# Mutating a minibinder against a Gemella DUF2513 protein

The target was the DUF2513 domain-containing protein from Gemella.

Target sequence: MKLNFDLIRELLLECESKSNDSKLSQSEIDVFIRNNDYSLEEVAYHIQRLLEAGFVKGKVEILNGLIVIYRISCITWDGHHFLDTIRSEKVWDTAKKVSKELGIRSLSAFFQIATTTASQMITNYL

Starting binder sequence: NESNVLSEEEKREALRRVRQLVTPPADLSESDRESVRYLAENVDEILEINRRMVERELAKQRRREAAQQ

A model of the two together, with the target as the first chain:
Amino acid sequence: MKLNFDLIRELLLECESKSNDSKLSQSEIDVFIRNNDYSLEEVAYHIQRLLEAGFVKGKVEILNGLIVIYRISCITWDGHHFLDTIRSEKVWDTAKKVSKELGIRSLSAFFQIATTTASQMITNYL
Amino acid sequence: NESNVLSEEEKREALRRVRQLVTPPADLSESDRESVRYLAENVDEILEINRRMVERELAKQRRREAAQQ
Repeated sequence: MKLNFDLIRELLLECESKSNDSKLSQSEIDVFIRNNDYSLEEVAYHIQRLLEAGFVKGKVEILNGLIVIYRISCITWDGHHFLDTIRSEKVWDTAKKVSKELGIRSLSAFFQIATTTASQMITNYL
Repeated sequence: NESNVLSEEEKREALRRVRQLVTPPADLSESDRESVRYLAENVDEILEINRRMVERELAKQRRREAAQQ
């Protein structure tokens, strides 16, 4: 399965919208899936990538090919900075375009490109 | 391009493209101005987060290479 950067951003924004410390319970993730035309497999895959990146805390557990636990307990300090960096439409659009051109498929490399974009915006507009 | 760390060539090409794509507009939206303020106030923290992520990915690569010997 390939990384979908739009789904990453959508998951973080959904967490941020919650009044209970950016938590997404299993039932809330089920609602998110239903409302956004994703599969549970896709969403669980992207939560795992967010966990590996250190942008969220939570759990995904797979037993015998079944996704049995999936939740986000919070956005981390690092995750909040990542989200705030890509909240800029210019940073977001530029990072996606450059990542596609370079064939980038990881959050780490994507965030490096987003940070390069942010630095250039600071240089150009301040 | 499946690597979690940008090569030196990828870094150079990314910077080249970013410079081309981030041209000064005549006006910034209020959202974009707010974003630029956030970025300027937090750039050191963002760079440090990136540095830690790169170090973590390089450590993972070293462990995988060691396990294959």

All structures and binding effects described here were predicted by computation, and none was measured experimentally.

## Helix 2 and the end of helix 1

The first mutant, R33Q/Y38R, ranked higher than the starting design and became the baseline. Binder position 33 made no steady contact with either side chain. Tyr38 had hydrogen-bonded to target His81 and rested against Asp84, whereas Arg38 lost both contacts and lay near the like charge of target Arg87. These local changes did not explain the gain, although binder Asn4 and Leu6 acquired backbone hydrogen bonds to target Gln112.

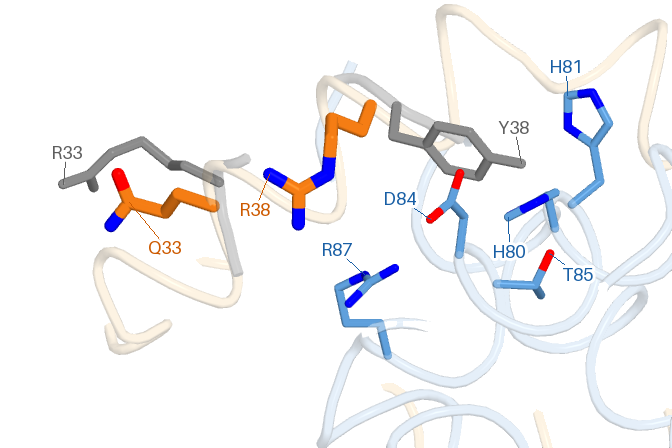
Y38R and R33Q with target His81, Asp84 and Arg87, showing old side chains in gray, new ones in orange and target residues in blue. In every panel, a dashed line is a polar contact in that particular model; the text follows the consensus of the predictions, so the two can differ.

V22I/N50F greatly reduced predicted binding. Ile22 kept the valine's contacts and also reached target Lys90 and Thr94. Phe50 stayed against target Phe111 but could not replace the asparagine's hydrogen bond to Thr115. That loss was a plausible cause, though neither mutation was tested alone.

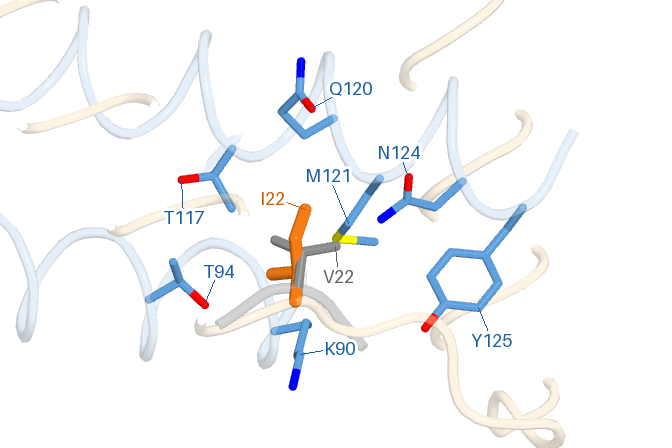
V22I among target Lys90, Thr94, Gln120 and Met121.

A40R/E57R also ranked far lower. Ala40 had sat against target Ile122, and the arginine extended to Leu126 as well, placing a charged residue on a hydrophobic patch that probably suited it poorly. Binder position 57 only grazed target Ser108 before and after.

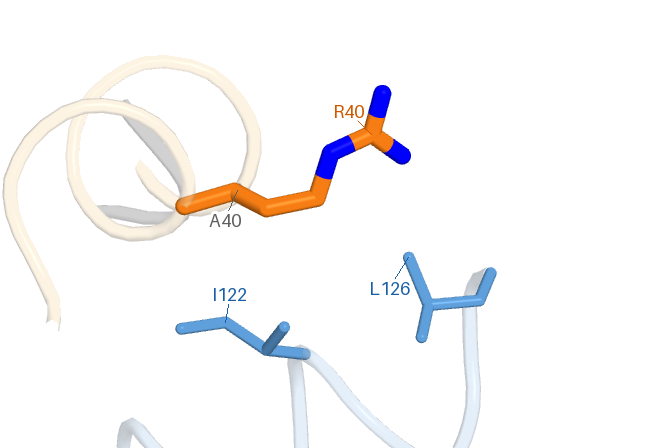
A40R beside target Ile122 and Leu126.

## The connecting loop and the middle of helix 2

With L15A/L28R, predicted binding was essentially unchanged, and the baseline was kept. Leu15 had only skimmed the target, so alanine had little to give up. Arg28 retained the leucine's packing against target Tyr125 and added a hydrogen bond to the Asn124 backbone, while binder Arg19 lost its bond to target Gln120.

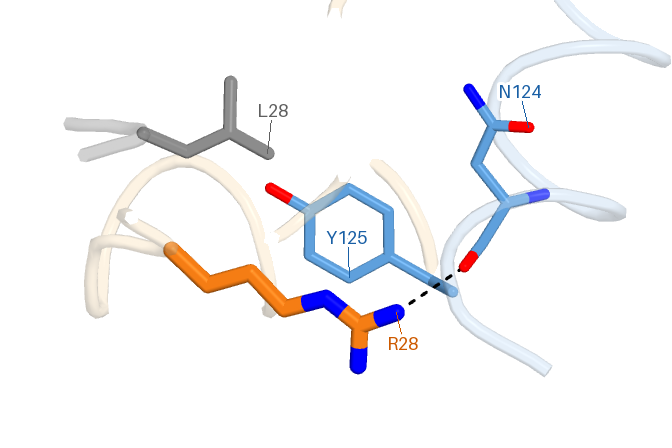
L28R near target Asn124 and Tyr125, with the old binder laid onto the new pose.

E45D/I49A was predicted to be helpful, and both mutations joined the baseline. Asp45 kept the glutamate's contact with target His81 and added Trp77. Ala49 gave up the isoleucine's contacts with target Asp78 and His81, kept Phe111 and also met Trp77. Shorter side chains may have let the helix settle against these aromatic rings. Farther away, binder Asn4 exchanged its backbone hydrogen bond to target Ser108 for bonds to Ser106 and Ala109.

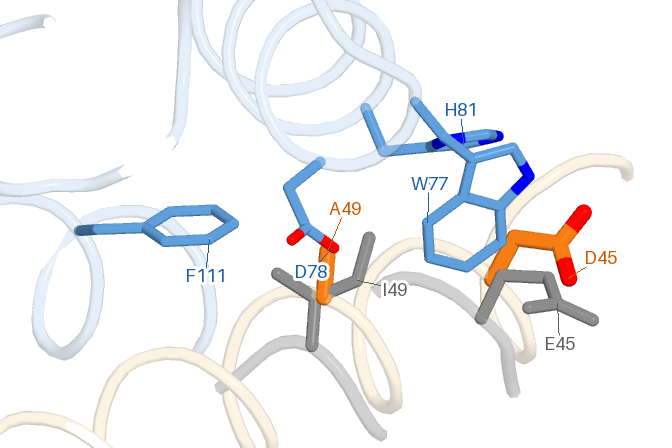
E45D and I49A with target Trp77, Asp78, His81 and Phe111.

L15E/T23P ranked level with this new baseline and was not retained. Glu15 remained at the fringe near target Thr116. Thr23 had made only faint contact, whereas Pro23 formed a backbone hydrogen bond to target Asn124. The bond from binder Arg19 to target Gln120 was again lost.

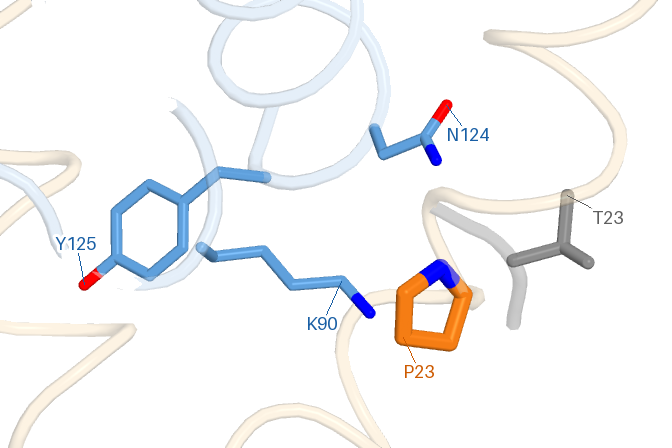
T23P with target Lys90, Asn124 and Tyr125.

## The edges of the interface

N1Q/L15E was predicted to be harmless but offered no advance. Neither amide at binder position 1 held a steady contact, and Glu15 just brushed target Thr116. Binder Arg19 once more lost its hydrogen bond without an evident penalty, suggesting that the bond contributed little.

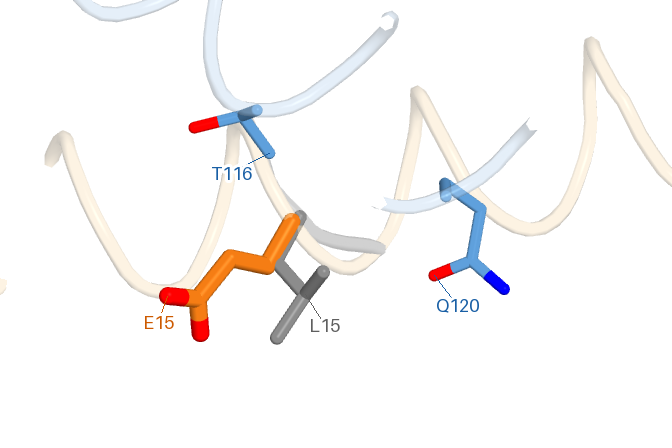
L15E near target Thr116 and Gln120.

P25T/R56Y left the ranking about the same, so the baseline stood. Thr25 lost the proline's light touch on target Tyr125. Arg56 had formed a salt bridge with target Asp78 and a hydrogen bond to the Ala53 backbone, while Tyr56 merely grazed target Glu52. Polar contacts compete with water, which may explain why these were dispensable.

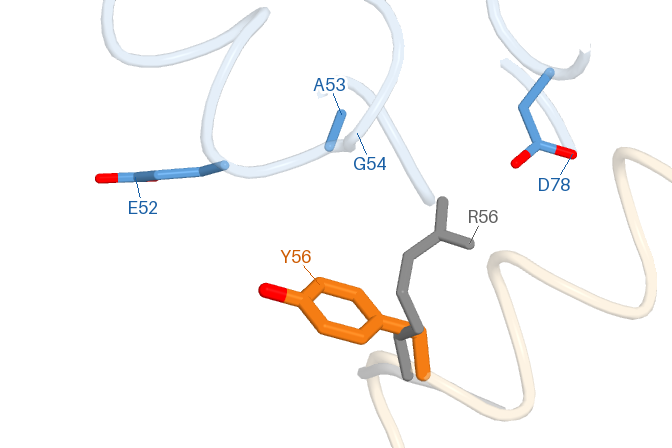
R56Y with target Glu52, Ala53 and Asp78.

Predicted binding was likewise unchanged by L28M/V43I, which was not carried forward. Met28 lay against target Tyr125 and binder Ile43 against target Ile122, just as their predecessors had. Both sites apparently accepted another hydrophobic side chain of similar size.

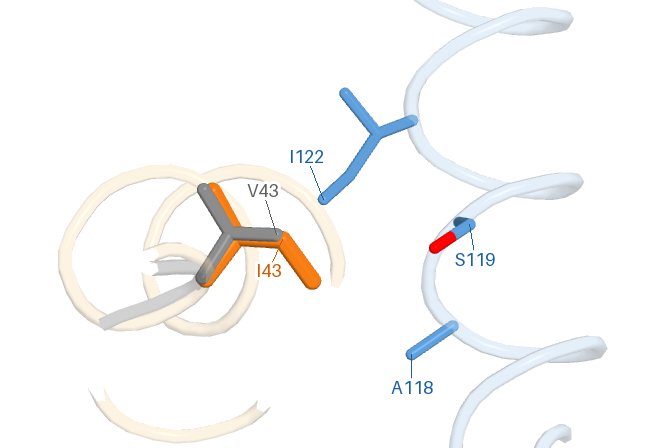
V43I beside target Ala118, Ser119 and Ile122.

P24K/D32E, too, was predicted to be harmless and left the baseline in place. Proline and lysine at binder position 24 both skimmed target Tyr125, and neither acid at position 32 engaged the target steadily.

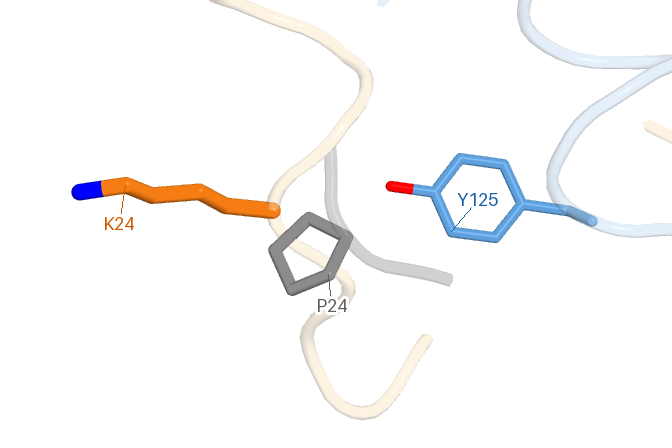
P24K near target Tyr125.

## The packing faces of the two helices

E48L/A49M ranked lower. Glu48 had leaned on target Trp77, but Leu48 found no steady partner. Met49 also left Trp77, reaching target Phe55 and Asp78 while keeping Phe111. Losing the tryptophan at both positions may have outweighed the new packing, and binder Asn4 also lost its bonds to target Ser106 and Ala109.

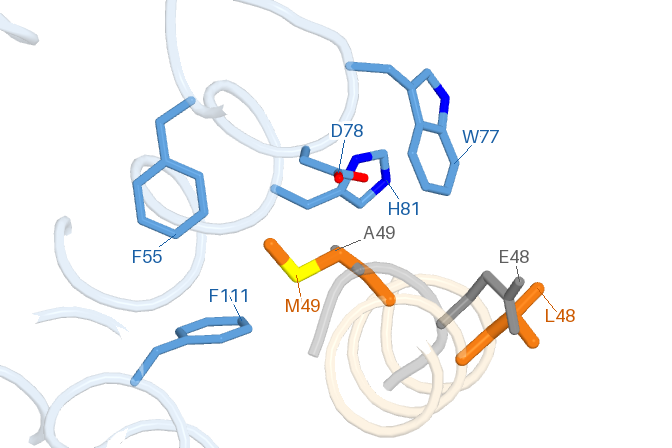
E48L and A49M with target Phe55, Trp77, Asp78 and Phe111.

L6Y/V18Q was predicted to be very harmful. Leu6 had nestled among target Ile104, Ala109, Gln112 and Ile113, with a backbone hydrogen bond to Gln112, but the tyrosine kept only Ile104. Val18 had packed against target Thr116, Thr117 and Gln120. The glutamine traded Gln120 for Val98 and hydrogen-bonded to Thr117 and the Ile113 backbone. Those bonds perhaps could not repay the lost leucine packing and the cost of removing an amide from water.

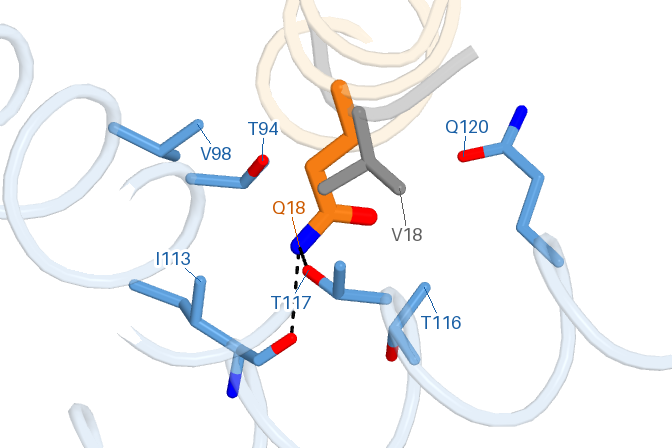
V18Q among target Val98, Ile113, Thr116 and Thr117.

I46E/E48L ranked far below the baseline. Binder Ile46 had rested on target Thr85, and binder Glu48 on target Trp77, but the mutant could not be placed reliably, so its contacts were unknown. Because E48L had also appeared in a less damaging pair, a charge at the formerly hydrophobic position 46 was the likelier cause.

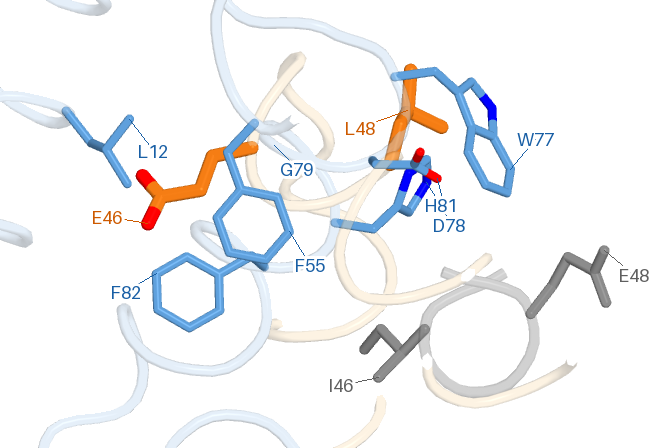
I46E and E48L laid onto the earlier design's pose, with target Trp77, His81 and Phe82.

L15F/A49I reduced predicted binding. Phe15, like the leucine, scarcely reached target Thr116 and Gln120. Restoring Ile49 recovered contacts with target Asp78 and His81, while binder Asn4 lost its bonds to target Ser106 and Ala109. Since position 15 had tolerated other mutations, the result pointed toward a preference for a small residue at 49.

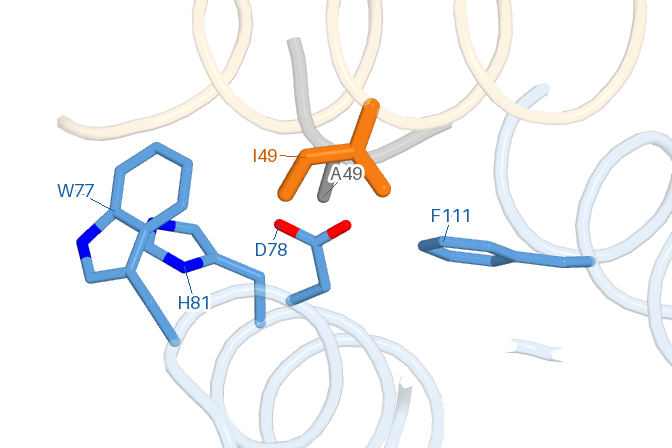
A49I with target Trp77, Asp78, His81 and Phe111.

## The helix ends and the N-terminal loop

V22F/E57A was predicted to be harmful. Phe22 spread onto target Lys90, Thr117 and Tyr125 but lost the valine's backbone hydrogen bonds to Asn124 and Tyr125. Ala57 could not make the hydrogen bond to target Ser108 that Glu57 formed in this baseline. Either loss could have mattered.

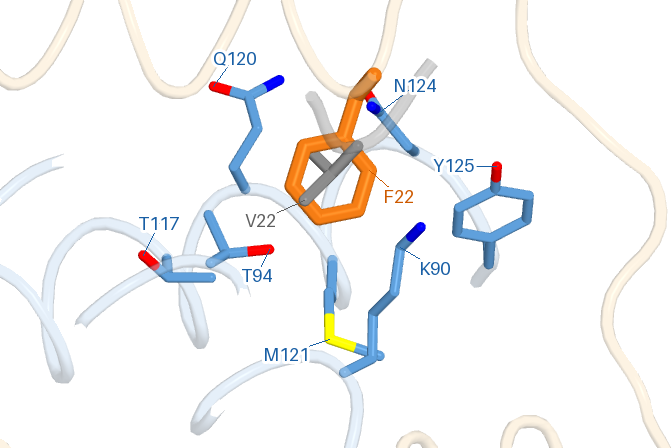
V22F among target Lys90, Thr117, Asn124 and Tyr125.

N4D/A14M also ranked lower. Asp4 made a backbone hydrogen bond to target Ser108 in place of those to Ser106 and Ala109. Ala14 had hardly met the target, whereas Met14 pressed against target Val98, Ile113 and Thr116. It may have crowded its neighbours, since binder Leu6 and Arg17 lost their packing on target Ile113 and Val98, respectively.

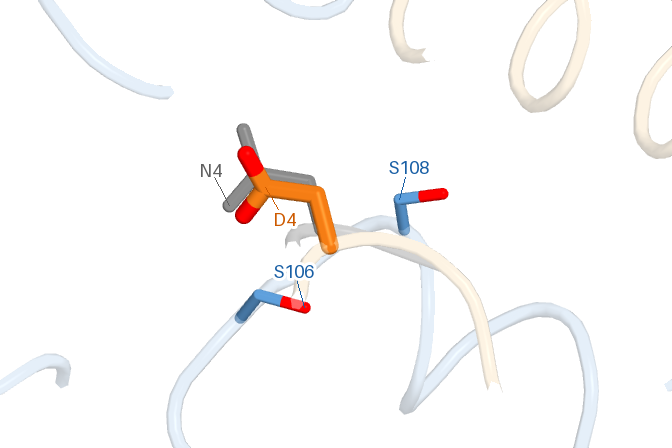
N4D beside target Ser106 and Ser108.

## Helix 2 along the aromatic patch

Predicted binding was sharply reduced in L47Q/A49F. Gln47 turned the leucine's faint contact with target Ser119 into a hydrogen bond. Phe49 contacted target Phe55, Asp78, His81 and Phe111 but lost Trp77, and binder Asn4 rearranged again. Every larger residue tried in place of Ala49 thus accompanied a lower rank, although always alongside a second mutation.

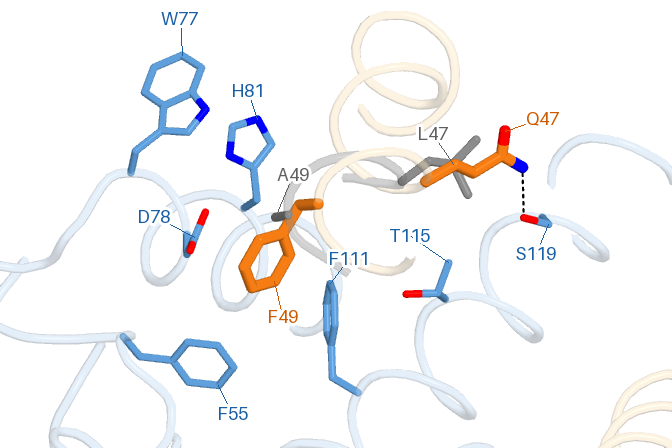
L47Q and A49F with target Phe55, Trp77, Phe111 and Ser119.

D45A/E57K ranked much lower. Ala45 still touched target Trp77 and His81, though without the aspartate's charge. Lys57 stayed against target Ser108 but lost the glutamate's hydrogen bond, and binder Asn4 lost its bonds to target Ser106 and Ala109. Together with the E57R mutant, this suggested that positive charge was unfavorable at 57, but a contribution from D45A could not be excluded.

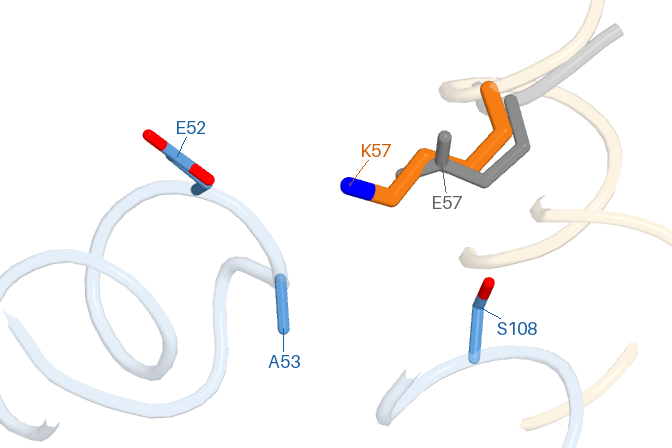
E57K with target Glu52, Ala53 and Ser108.

## The interface as a whole

The best design was R33Q/Y38R/E45D/I49A, which ranked far higher than the start and had a confidently predicted interface.

Final binder sequence: NESNVLSEEEKREALRRVRQLVTPPADLSESDQESVRRLAENVDDILEANRRMVERELAKQRRREAAQQ

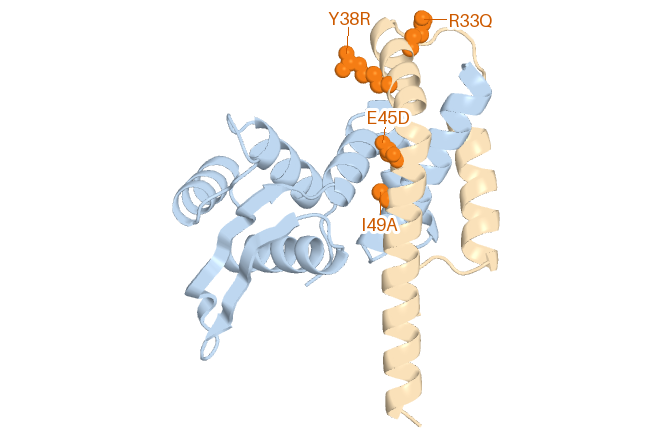
The final complex, with the target in pale blue, the binder in pale orange and the side chains changed by R33Q/Y38R/E45D/I49A as orange spheres.

Because the mutations came in pairs, preferences at single positions remained inferences. The predictions favored compact hydrophobic side chains at the binder's main packing sites: Leu6 against target Ile104 and Ile113, Val18 and Val22 along the target helix from Thr116 to Met121, Ala40 and Val43 against target Ile122, and Ile46 against target Thr85. Facing target Trp77, His81 and Phe111, they favored binder Asp45, Glu48 and a small Ala49. Polar side chains were preferred at binder positions 4, 50 and 57, with the asparagines near target Ser106 and Thr115 and the glutamate bonded to Ser108.

Peripheral binder positions such as 15, 23 to 25 and 56 tolerated change without benefit. The predictions argued against bulky replacements at 6, 14, 22, 49 and 50, against polarity or charge at 18, 40 and 46, and against positive charge at 57. Larger side chains often touched more of this target in mutants that ranked lower, so a close fit appeared to matter more than added contact.